# Fitting a minibinder to a bacterial STAS/SEC14 domain-containing protein

How can a small protein cover a surface where oily side chains lie among charged ones? Burying nonpolar groups is generally favorable, but burying a charge without a partner is costly. That is the problem at this largely helical site on a bacterial STAS/SEC14 domain-containing protein, approached here with a two-helix, 64-residue minibinder.

Target sequence: MLERLEDVPAGISAVKATGTVSKKDYETVIEPLINDARAEGRRLRILCEFGPDFRTFTPAAGWEDLKVGMRSLRLFEGCALVSDIGWIRKSTSLTSFLMPCPVRVFGMEERAAALDWLTSLPEAPGVSHRLLHGPQVLVIEVEEPLRTQDFDALALTADSWLETHTELAGVVVHAREFPGWENVGSMLRHVRFVRDHHRKVRKVALAADSKLAGLVPHIAKHFIQAEVRRFGYDELDVAVAWAGSPAPKQAADTG

Starting binder: NDLDELIESIDEKEKELIFLLKEIIKIKANNGDSDDGNKIVDKLFKIAEKIKDQMIEALEDYFQ

The two are predicted to dock like this:
């Protein structure tokens, strides 16, 4: 059984699991939360409590429904799991890096900390991007550690363009420094993004501080069909112009 | 290439990890907190932990 908990800060949804949780519990409690958020154009922060009265899930509950709803998963900004049940805590910790949002485990005495953590989550992405339709260049502004939702947003923009075009002219990464990844899940999203797009980009520009010049060989290794070039951090306009320029007629012959 | 090999390995390990978690849920549903059920679940968690560690190590090595 799932039930809503009402004593939470504004902007946070909380549910408590008891006994056996079924697909019907998901459909009657979780789906309305998702549908209301989507209809209102808002994101979700959820606390899920698994106390001593929780036993298990039915085979059809929860997980299968989450896998179907990628649009629904993008609505989540974070999930706090509150439980002292060892197998629940372990199961969550082992798979949290696969989730499209931050997921953290808290003990039953840490409910206030779980609410504080959910409240503290950033609302804006740490990475912004824009697609310049004229030059066909995707510009990525990197100011904070890379999160899973950053790559999901980039994929949506790139995939929407590629529905009607065979490739992008270029990608420009604009970064003063490389702030790293928020977690291993962001690293996984990163490699999947590169796999899906590395053959669809002709040029990659790194408009960055000189101490990031060492990234150019690494980028070139993964974008094997693209020309890769570094520019200064203050040379963004030049980098965009280069990334949008036609590729040379002869392919790079490494022969 | 190295990226294609990494992604294929990660995808296979992800499937194995999810399968193990589904098995843990089934055992907990059928056996509750029985000693026999808990012993099996502990073994499955050890396997799942190894799979997760392999995925993380592969990702960290790729980005080092």
């Amino acid at each position: 059984m799932l039930e809503r908990l009402e004593d939470v800060p504004a902007g946070i949804s909380a549910v408590k699991a008891t006994g056996t949780v079924s697909k019907k519990d998901y459909e009657t409690v979780i789906e309305p939360l998702i549908n209301d958020a989507r209809a209102e154009g808002r994101r979700l922060r959820i606390l899920c409590e698994f106390g001593p009265d929780f036993r298990t899930f039915t085979p059809a509950a929860g997980w299968e429904d989450l896998k179907v709803g990628m649009r629904s998963l993008r609505l989540f900004e974070g999930c706090a799991l509150v439980s002292d049940i060892g197998w629940i805590r372990k199961s969550t910790s082992l798979t949290s890096f696969l989730m499209p949002c931050p997921v953290r485990v808290f003990g039953m005495e840490e409910r206030a900390a779980a609410l504080d953590w959910l409240t503290s989550l950033p609302e804006a992405p740490g990475v912004s991007h824009r697609l310049l339709h004229g030059p066909q260049v995707l510009v990525i502004e990197v100011e904070e550690p890379l999160r899973t939702q950053d790559f999901d947003a980039l994929a949506l923009t790139a995939d929407s363009w590629l529905e009607t075009h065979t490739e992008l002219a270029g990608v420009v990464v604009h970064a003063r420094e490389f702030p790293g990844w928020e977690n291993v899940g962001s690293m996984l999203r990163h490699v999947r993004f590169v796999r899906d797009h590395h053959r669809k980009v002709r040029k990659v520009a790194l408009a960055a501080d000189s101490k990031l010049a060492g990234l150019v060989p690494h980028i070139a290794k993964h974008f094997i069909q693209a020309e890769v070039r570094r520019f200064g951090y203050d040379e963004l306009d030049v980098a965009v112009a280069w990334a949008g320029s036609p590729a040379p007629k002869q392919a790079a012959d490494t022969g | 290439n190295d990226l294609d090999e990494l992604i294929e390995s990660i995808d296979e390990k992800e499937k194995e990890l999810i399968f193990l978690l589904k098995e843990i849920i089934k055992i907990k549903a059928n056996n509750g907190d029985s000693d026999d059920g808990n012993k099996i679940v502990d073994k499955l968690f050890k396997i799942a932990e190894k799979i997760k560690d392999q995925m993380i190590e592969a990702l960290e090595d790729y980005f080092q």

Every structure and effect described here is computed, and none is measured. Substitutions always refer to the binder, and each step is made on, and compared with, the best design so far.

## Step 1

What follows from L3V and I10L in the first helix, with D53N in the second?

Prediction: Binding is predicted to be impaired, so the starting design stays. Binder L3 rests on target V194 and R195, whereas the shorter valine only grazes V194. L10 sits more firmly on target L188, and position 53 makes no lasting contact either way. Binder K52 also loses its hydrogen bond to the target's S93 backbone. The losses may outweigh the gains.

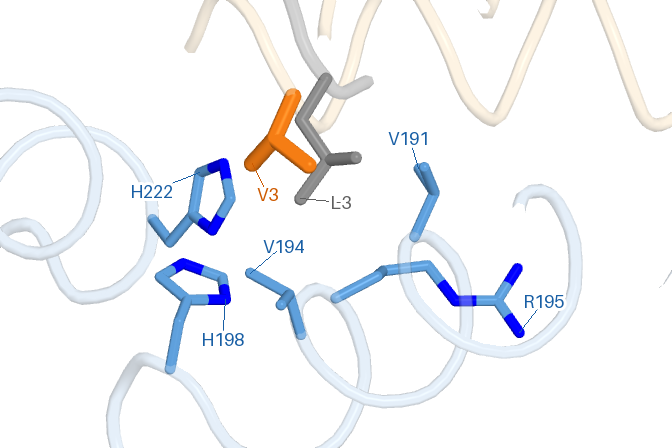
L3V near target V194 and R195, with the old side chain gray, the new one orange and target residues blue. These views use one predicted model apiece and draw its polar contacts as dashes; a bond that most other predictions lack is treated as absent in the text.

## Step 2

How does the binder respond to D2E, I24D and L59W?

Prediction: The set is predicted to impair binding severely and is dropped. No reliable complex emerges. Beforehand, binder D2 pairs with target K221, I24 brushes target W87, and L59 nestles against target L188 and V191. Tryptophan may crowd that patch, or aspartate may suit the neighboring ring poorly.

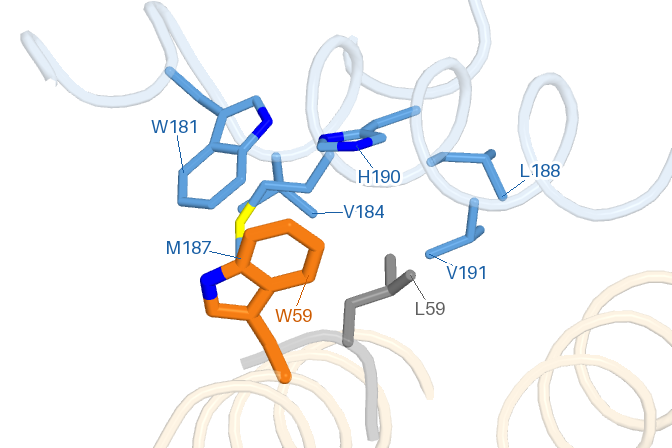
L59W near target M187, L188 and V191, with the variant laid onto the earlier pose.

## Step 3

What about L21S and M55R, one in each helix?

Prediction: A large impairment of binding is predicted, and neither is kept. Binder L21 originally covers target S91 and T95, while M55 lies against target F97. The variant cannot be placed with confidence, plausibly because a small polar group and a charge replace two nonpolar contacts.

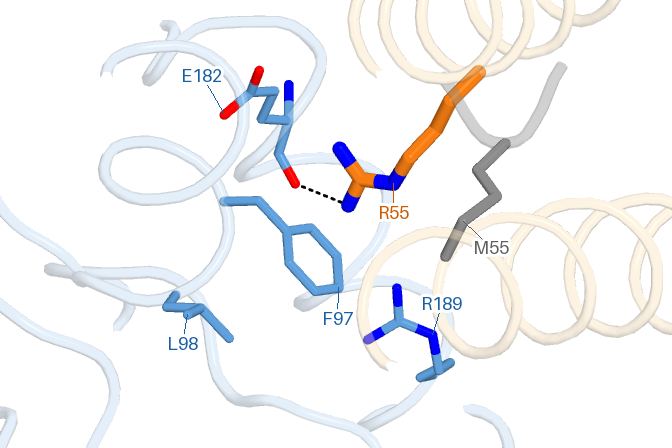
M55R near target F97 and L98.

## Step 4

What happens with F45L and E60Q in the second helix?

Prediction: This pair is predicted to impair binding greatly and is discarded. The ring of binder F45 spans target W87, K90, S91 and L94, but leucine reaches only K90 and S91. Q60 retains just a trace of the contact with target M187. The lost aromatic surface is a likely cause, though it is not tested alone.

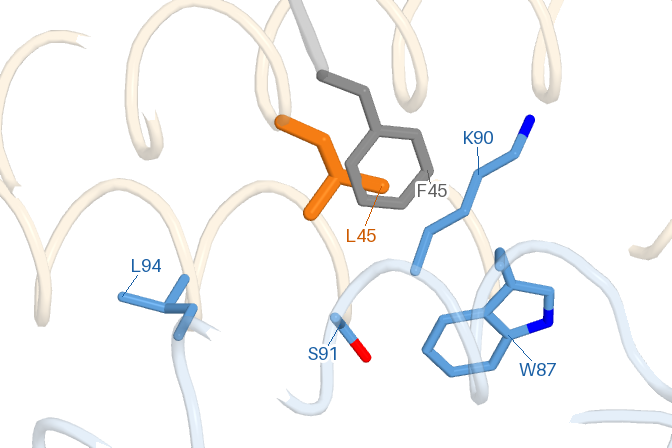
F45L beside target W87, K90, S91 and L94.

## Step 5

Where do L3Y, D11L and Y62E lead?

Prediction: Predicted binding is essentially unchanged, so the starting design remains. Binder E62 gives up tyrosine's packing and hydrogen bond with target H222, but Y3 now supplies both. L11 trades salt bridges to target R192 and R195 for packing on V191 and R195. These exchanges may roughly cancel.

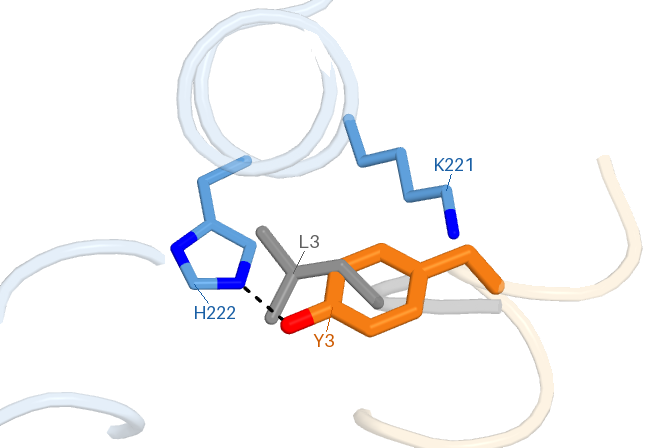
L3Y near target K221 and H222, with the old binder laid onto the new pose.

## Step 6

And if Y62E is paired with I18Y, in the first helix?

Prediction: Together they are predicted to impair binding, and both are set aside. Binder Y18 reaches target L98, where isoleucine has no steady partner, but E62 loses target V191 and H222. The binder shifts, and its L3 and L6 lose their packing. Unlike in step 5, no Y3 is present to take over at H222, which may explain the difference.

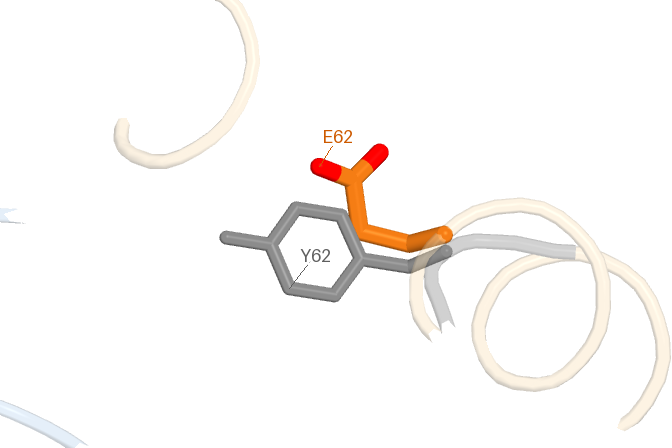
Y62E with the old binder laid onto the new pose and no target residue near enough to draw.

## Step 7

What is the effect of L3V, K22G and E60F?

Prediction: Little change in binding is predicted, and the set is not adopted. Binder V3 keeps target R195 but loses V194. F60 lies on target M187, as the glutamate does, and position 22 has no steady contact before or after. New contacts from binder K26 and A29 to target P59 may offset the small loss.

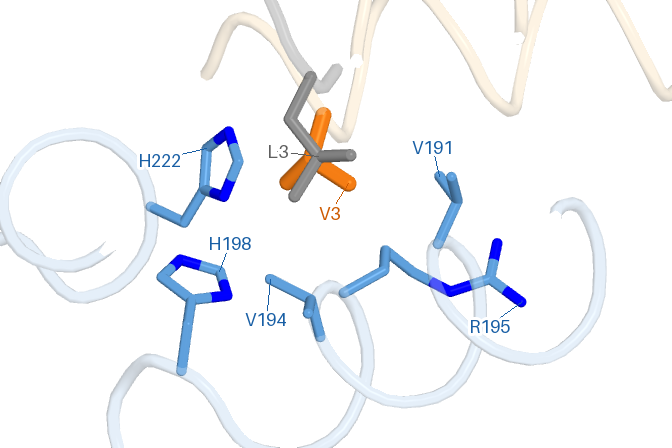
L3V near target V194 and R195.

## Step 8

How does L3V fare alongside D11Q, further along the same helix?

Prediction: Impaired binding is predicted, leaving the starting design in place. Binder V3 again keeps only target R195. Neutral Q11 cannot form the salt bridges to target R192 and R195, and merely skims L188 and R192. Unlike leucine in step 5, it offers little packing in exchange, which may account for the decline.

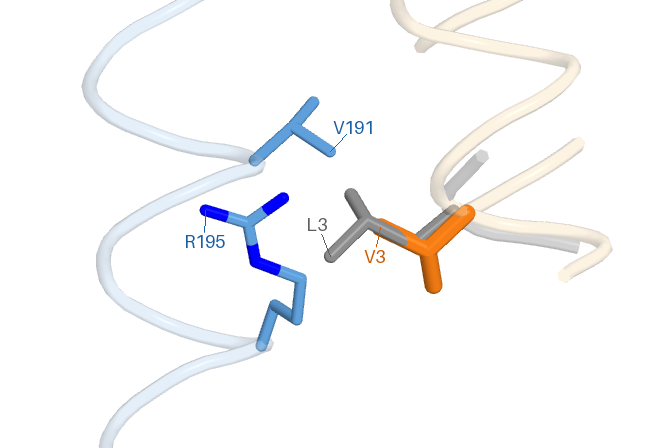
L3V near target V191 and R195, with the old binder laid onto the new pose.

## Step 9

What comes of N1S and L3V at the binder's tip, plus A48M in the second helix?

Prediction: The trio is predicted to improve binding and becomes the best design so far. Binder A48 hardly reaches target L94, while the longer, flexible methionine settles against it. S1 and V3 touch the target only lightly, around I224, and binder D4 gains a salt bridge to target R199. Better coverage of L94 is a plausible contributor, but the credit cannot be divided.

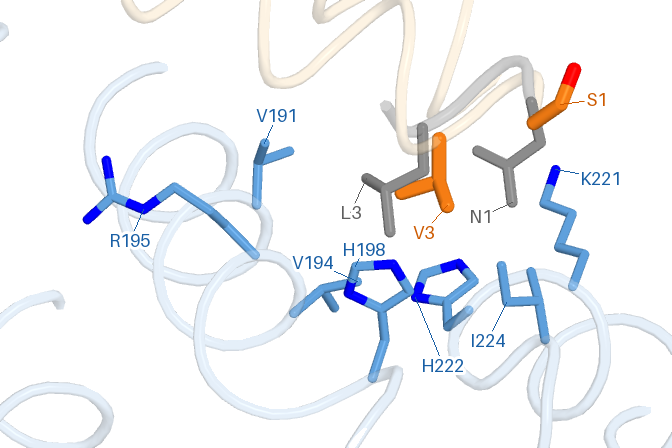
L3V and N1S near target V194, H198, K221 and I224.

## Step 10

What do E49N and K52F do in the second helix?

Prediction: They are predicted to impair binding sharply and are not retained. No dependable pose is found. In the best design so far, binder E49 pairs with target K90, and K52 lies along target L94 and F97 while hydrogen bonding to the S93 backbone. Asparagine lacks the charge and phenylalanine the hydrogen-bond donor, so either loss could matter.

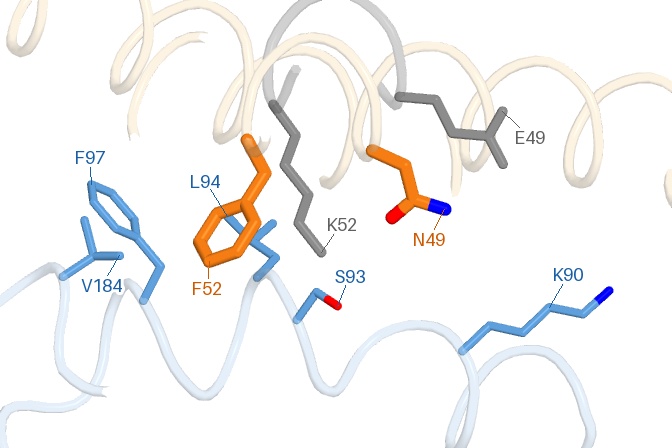
K52F and E49N near target K90, S93, L94 and F97.

## Step 11

How do E14R in the first helix and F63V near the chain's end behave?

Prediction: The expected effect is impaired binding, so the step 9 design stands. Binder R14 keeps target L98 but loses the salt bridge to R192, whose charge it now shares. Binder F63 fits among target W181, M187, H190 and V191, whereas valine only brushes K211, G214 and L215 in a shifted pose. Both repulsion and lost packing could contribute.

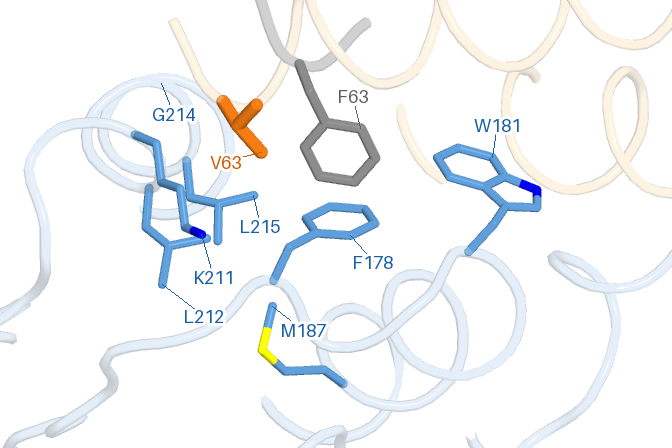
F63V with target W181, M187, K211 and L215.

## Step 12

What results from I7G and I18Y, both in the first helix?

Prediction: Binding is predicted to improve, and both are carried forward. Binder G7 replaces side-chain packing on target R195 with a backbone hydrogen bond. Y18 extends to target M70, L98 and M99, a nonpolar patch that isoleucine leaves uncovered. I18Y also appears in step 6, so any benefit seems to depend on its companions.

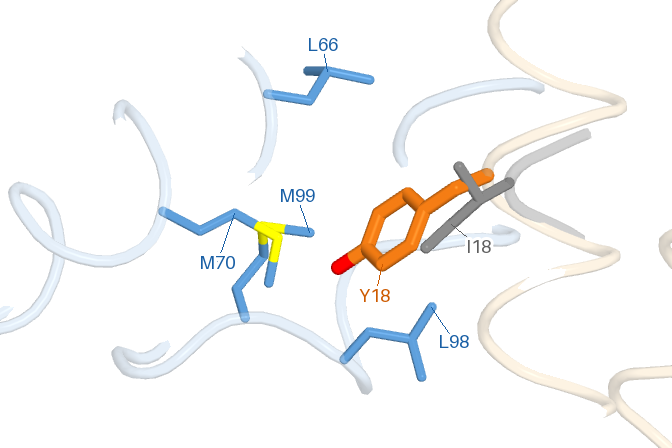
I18Y near target M70, L98 and M99.

## Step 13

What about K15A and L17I in the first helix, with E60Y in the second?

Prediction: These are predicted to improve binding and join the best design so far. Position 15 has no steady target contact, and binder I17 keeps leucine's partners, target F97 and L98. Y60 packs against target M187, which glutamate only grazes in the preceding design. That may help, although a ring here brings no net gain in step 7.

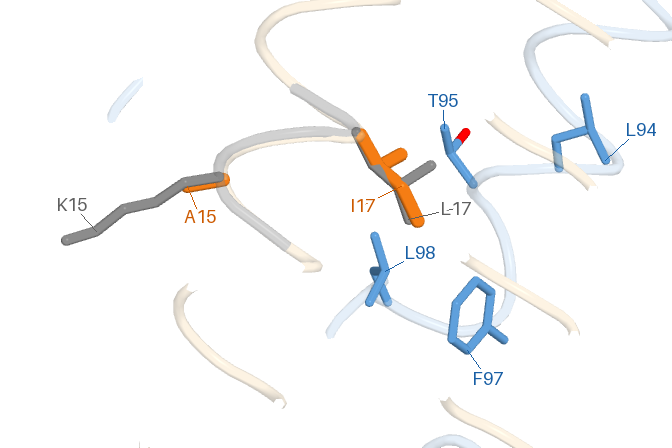
L17I and K15A near target F97 and L98.

## Step 14

How does the first helix take D11Y, Y18F and I25Y?

Prediction: Binding is predicted to be strongly impaired, so none is kept. Binder F18 adds target W63 and M70 to its partners, and Y25 keeps target F57 while hydrogen bonding to the backbone at T58 and G62. However, Y11 loses the salt bridges to target R192 and R195 without replacement, and binder G7 loses its hydrogen bond. The added contacts apparently cannot compensate.

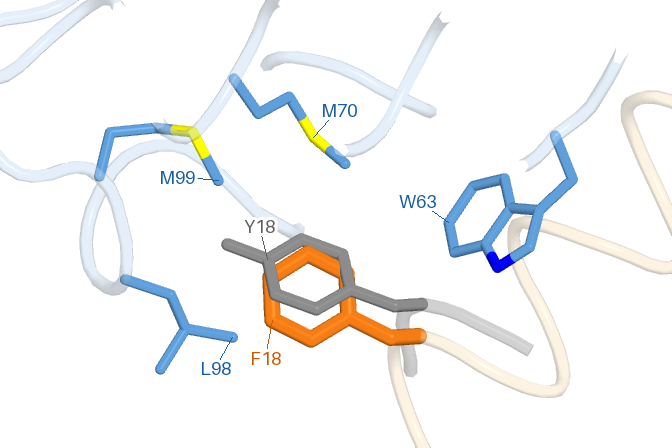
Y18F near target W63, M70, L98 and M99.

## Step 15

What follows from I25V in the first helix, with F45L and M48N in the second?

Prediction: The combination is predicted to impair binding and is left behind. Binder V25 still meets target F57. L45 keeps target W87, K90 and S91 but loses L94, which polar N48 scarcely touches. Uncovering L94 is a reasonable explanation, consistent with step 4.

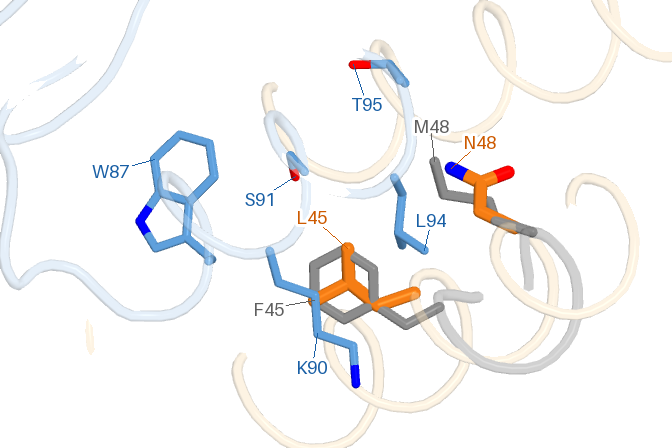
F45L and M48N near target W87, K90, S91 and L94.

## Step 16

What happens when the second helix carries M48V and F63R?

Prediction: Heavily impaired binding is predicted, and the pair is rejected. Binder V48 still touches target L94, but R63 retains only target W181, losing M187, H190 and V191. Binder K52 also loses its backbone partner, target S93. A charge in this largely nonpolar pocket is the likelier problem, though it is not isolated.

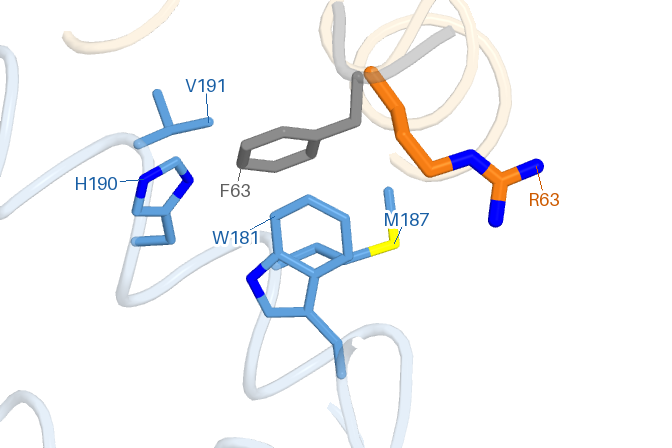
F63R near target W181, M187, H190 and V191.

## The resulting design

The step 13 design is best overall, with a confidently modelled interface and predicted binding far better than at the start. It carries N1S, L3V, I7G, K15A, L17I, I18Y, A48M and E60Y.

Final binder: SDVDELGESIDEKEAEIYFLLKEIIKIKANNGDSDDGNKIVDKLFKIMEKIKDQMIEALYDYFQ

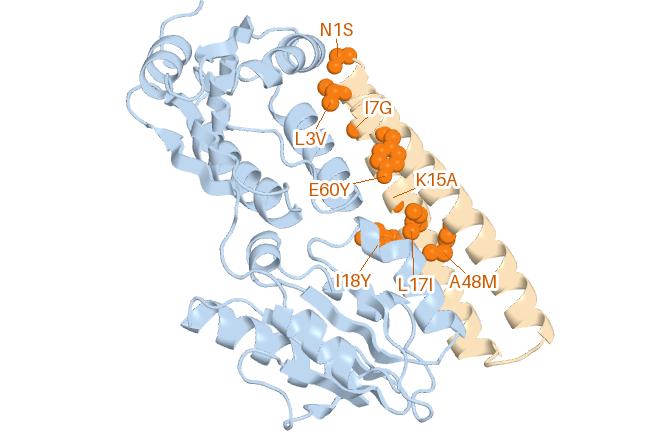
The final complex, with the target pale blue, the binder pale orange and side chains that differ from the start as orange spheres.

## What this target wants

Because substitutions come in groups, preferences at single positions are inferences. The predictions favor broad nonpolar coverage of two target regions. Binder F45, M48, M55, I17 and Y18 cover the stretch from target W87 to M99, with a ring at 45 and a long nonpolar side chain at 48 meeting L94. Binder L59, Y60 and F63 cover the region around target M187 and V191, where position 63 appears to need its ring.

Polar partners complete the interface: acidic binder D4, D11 and E14 face target R199, R195 and R192, binder K52 hydrogen bonds to the target's S93 backbone, and binder Y62 does so to target H222. The predictions disfavor shrinking the rings at 45 and 63, placing charges at 55 or 63, reversing the charge at 14, and surrendering the polar contacts at 11 or 62 without a replacement.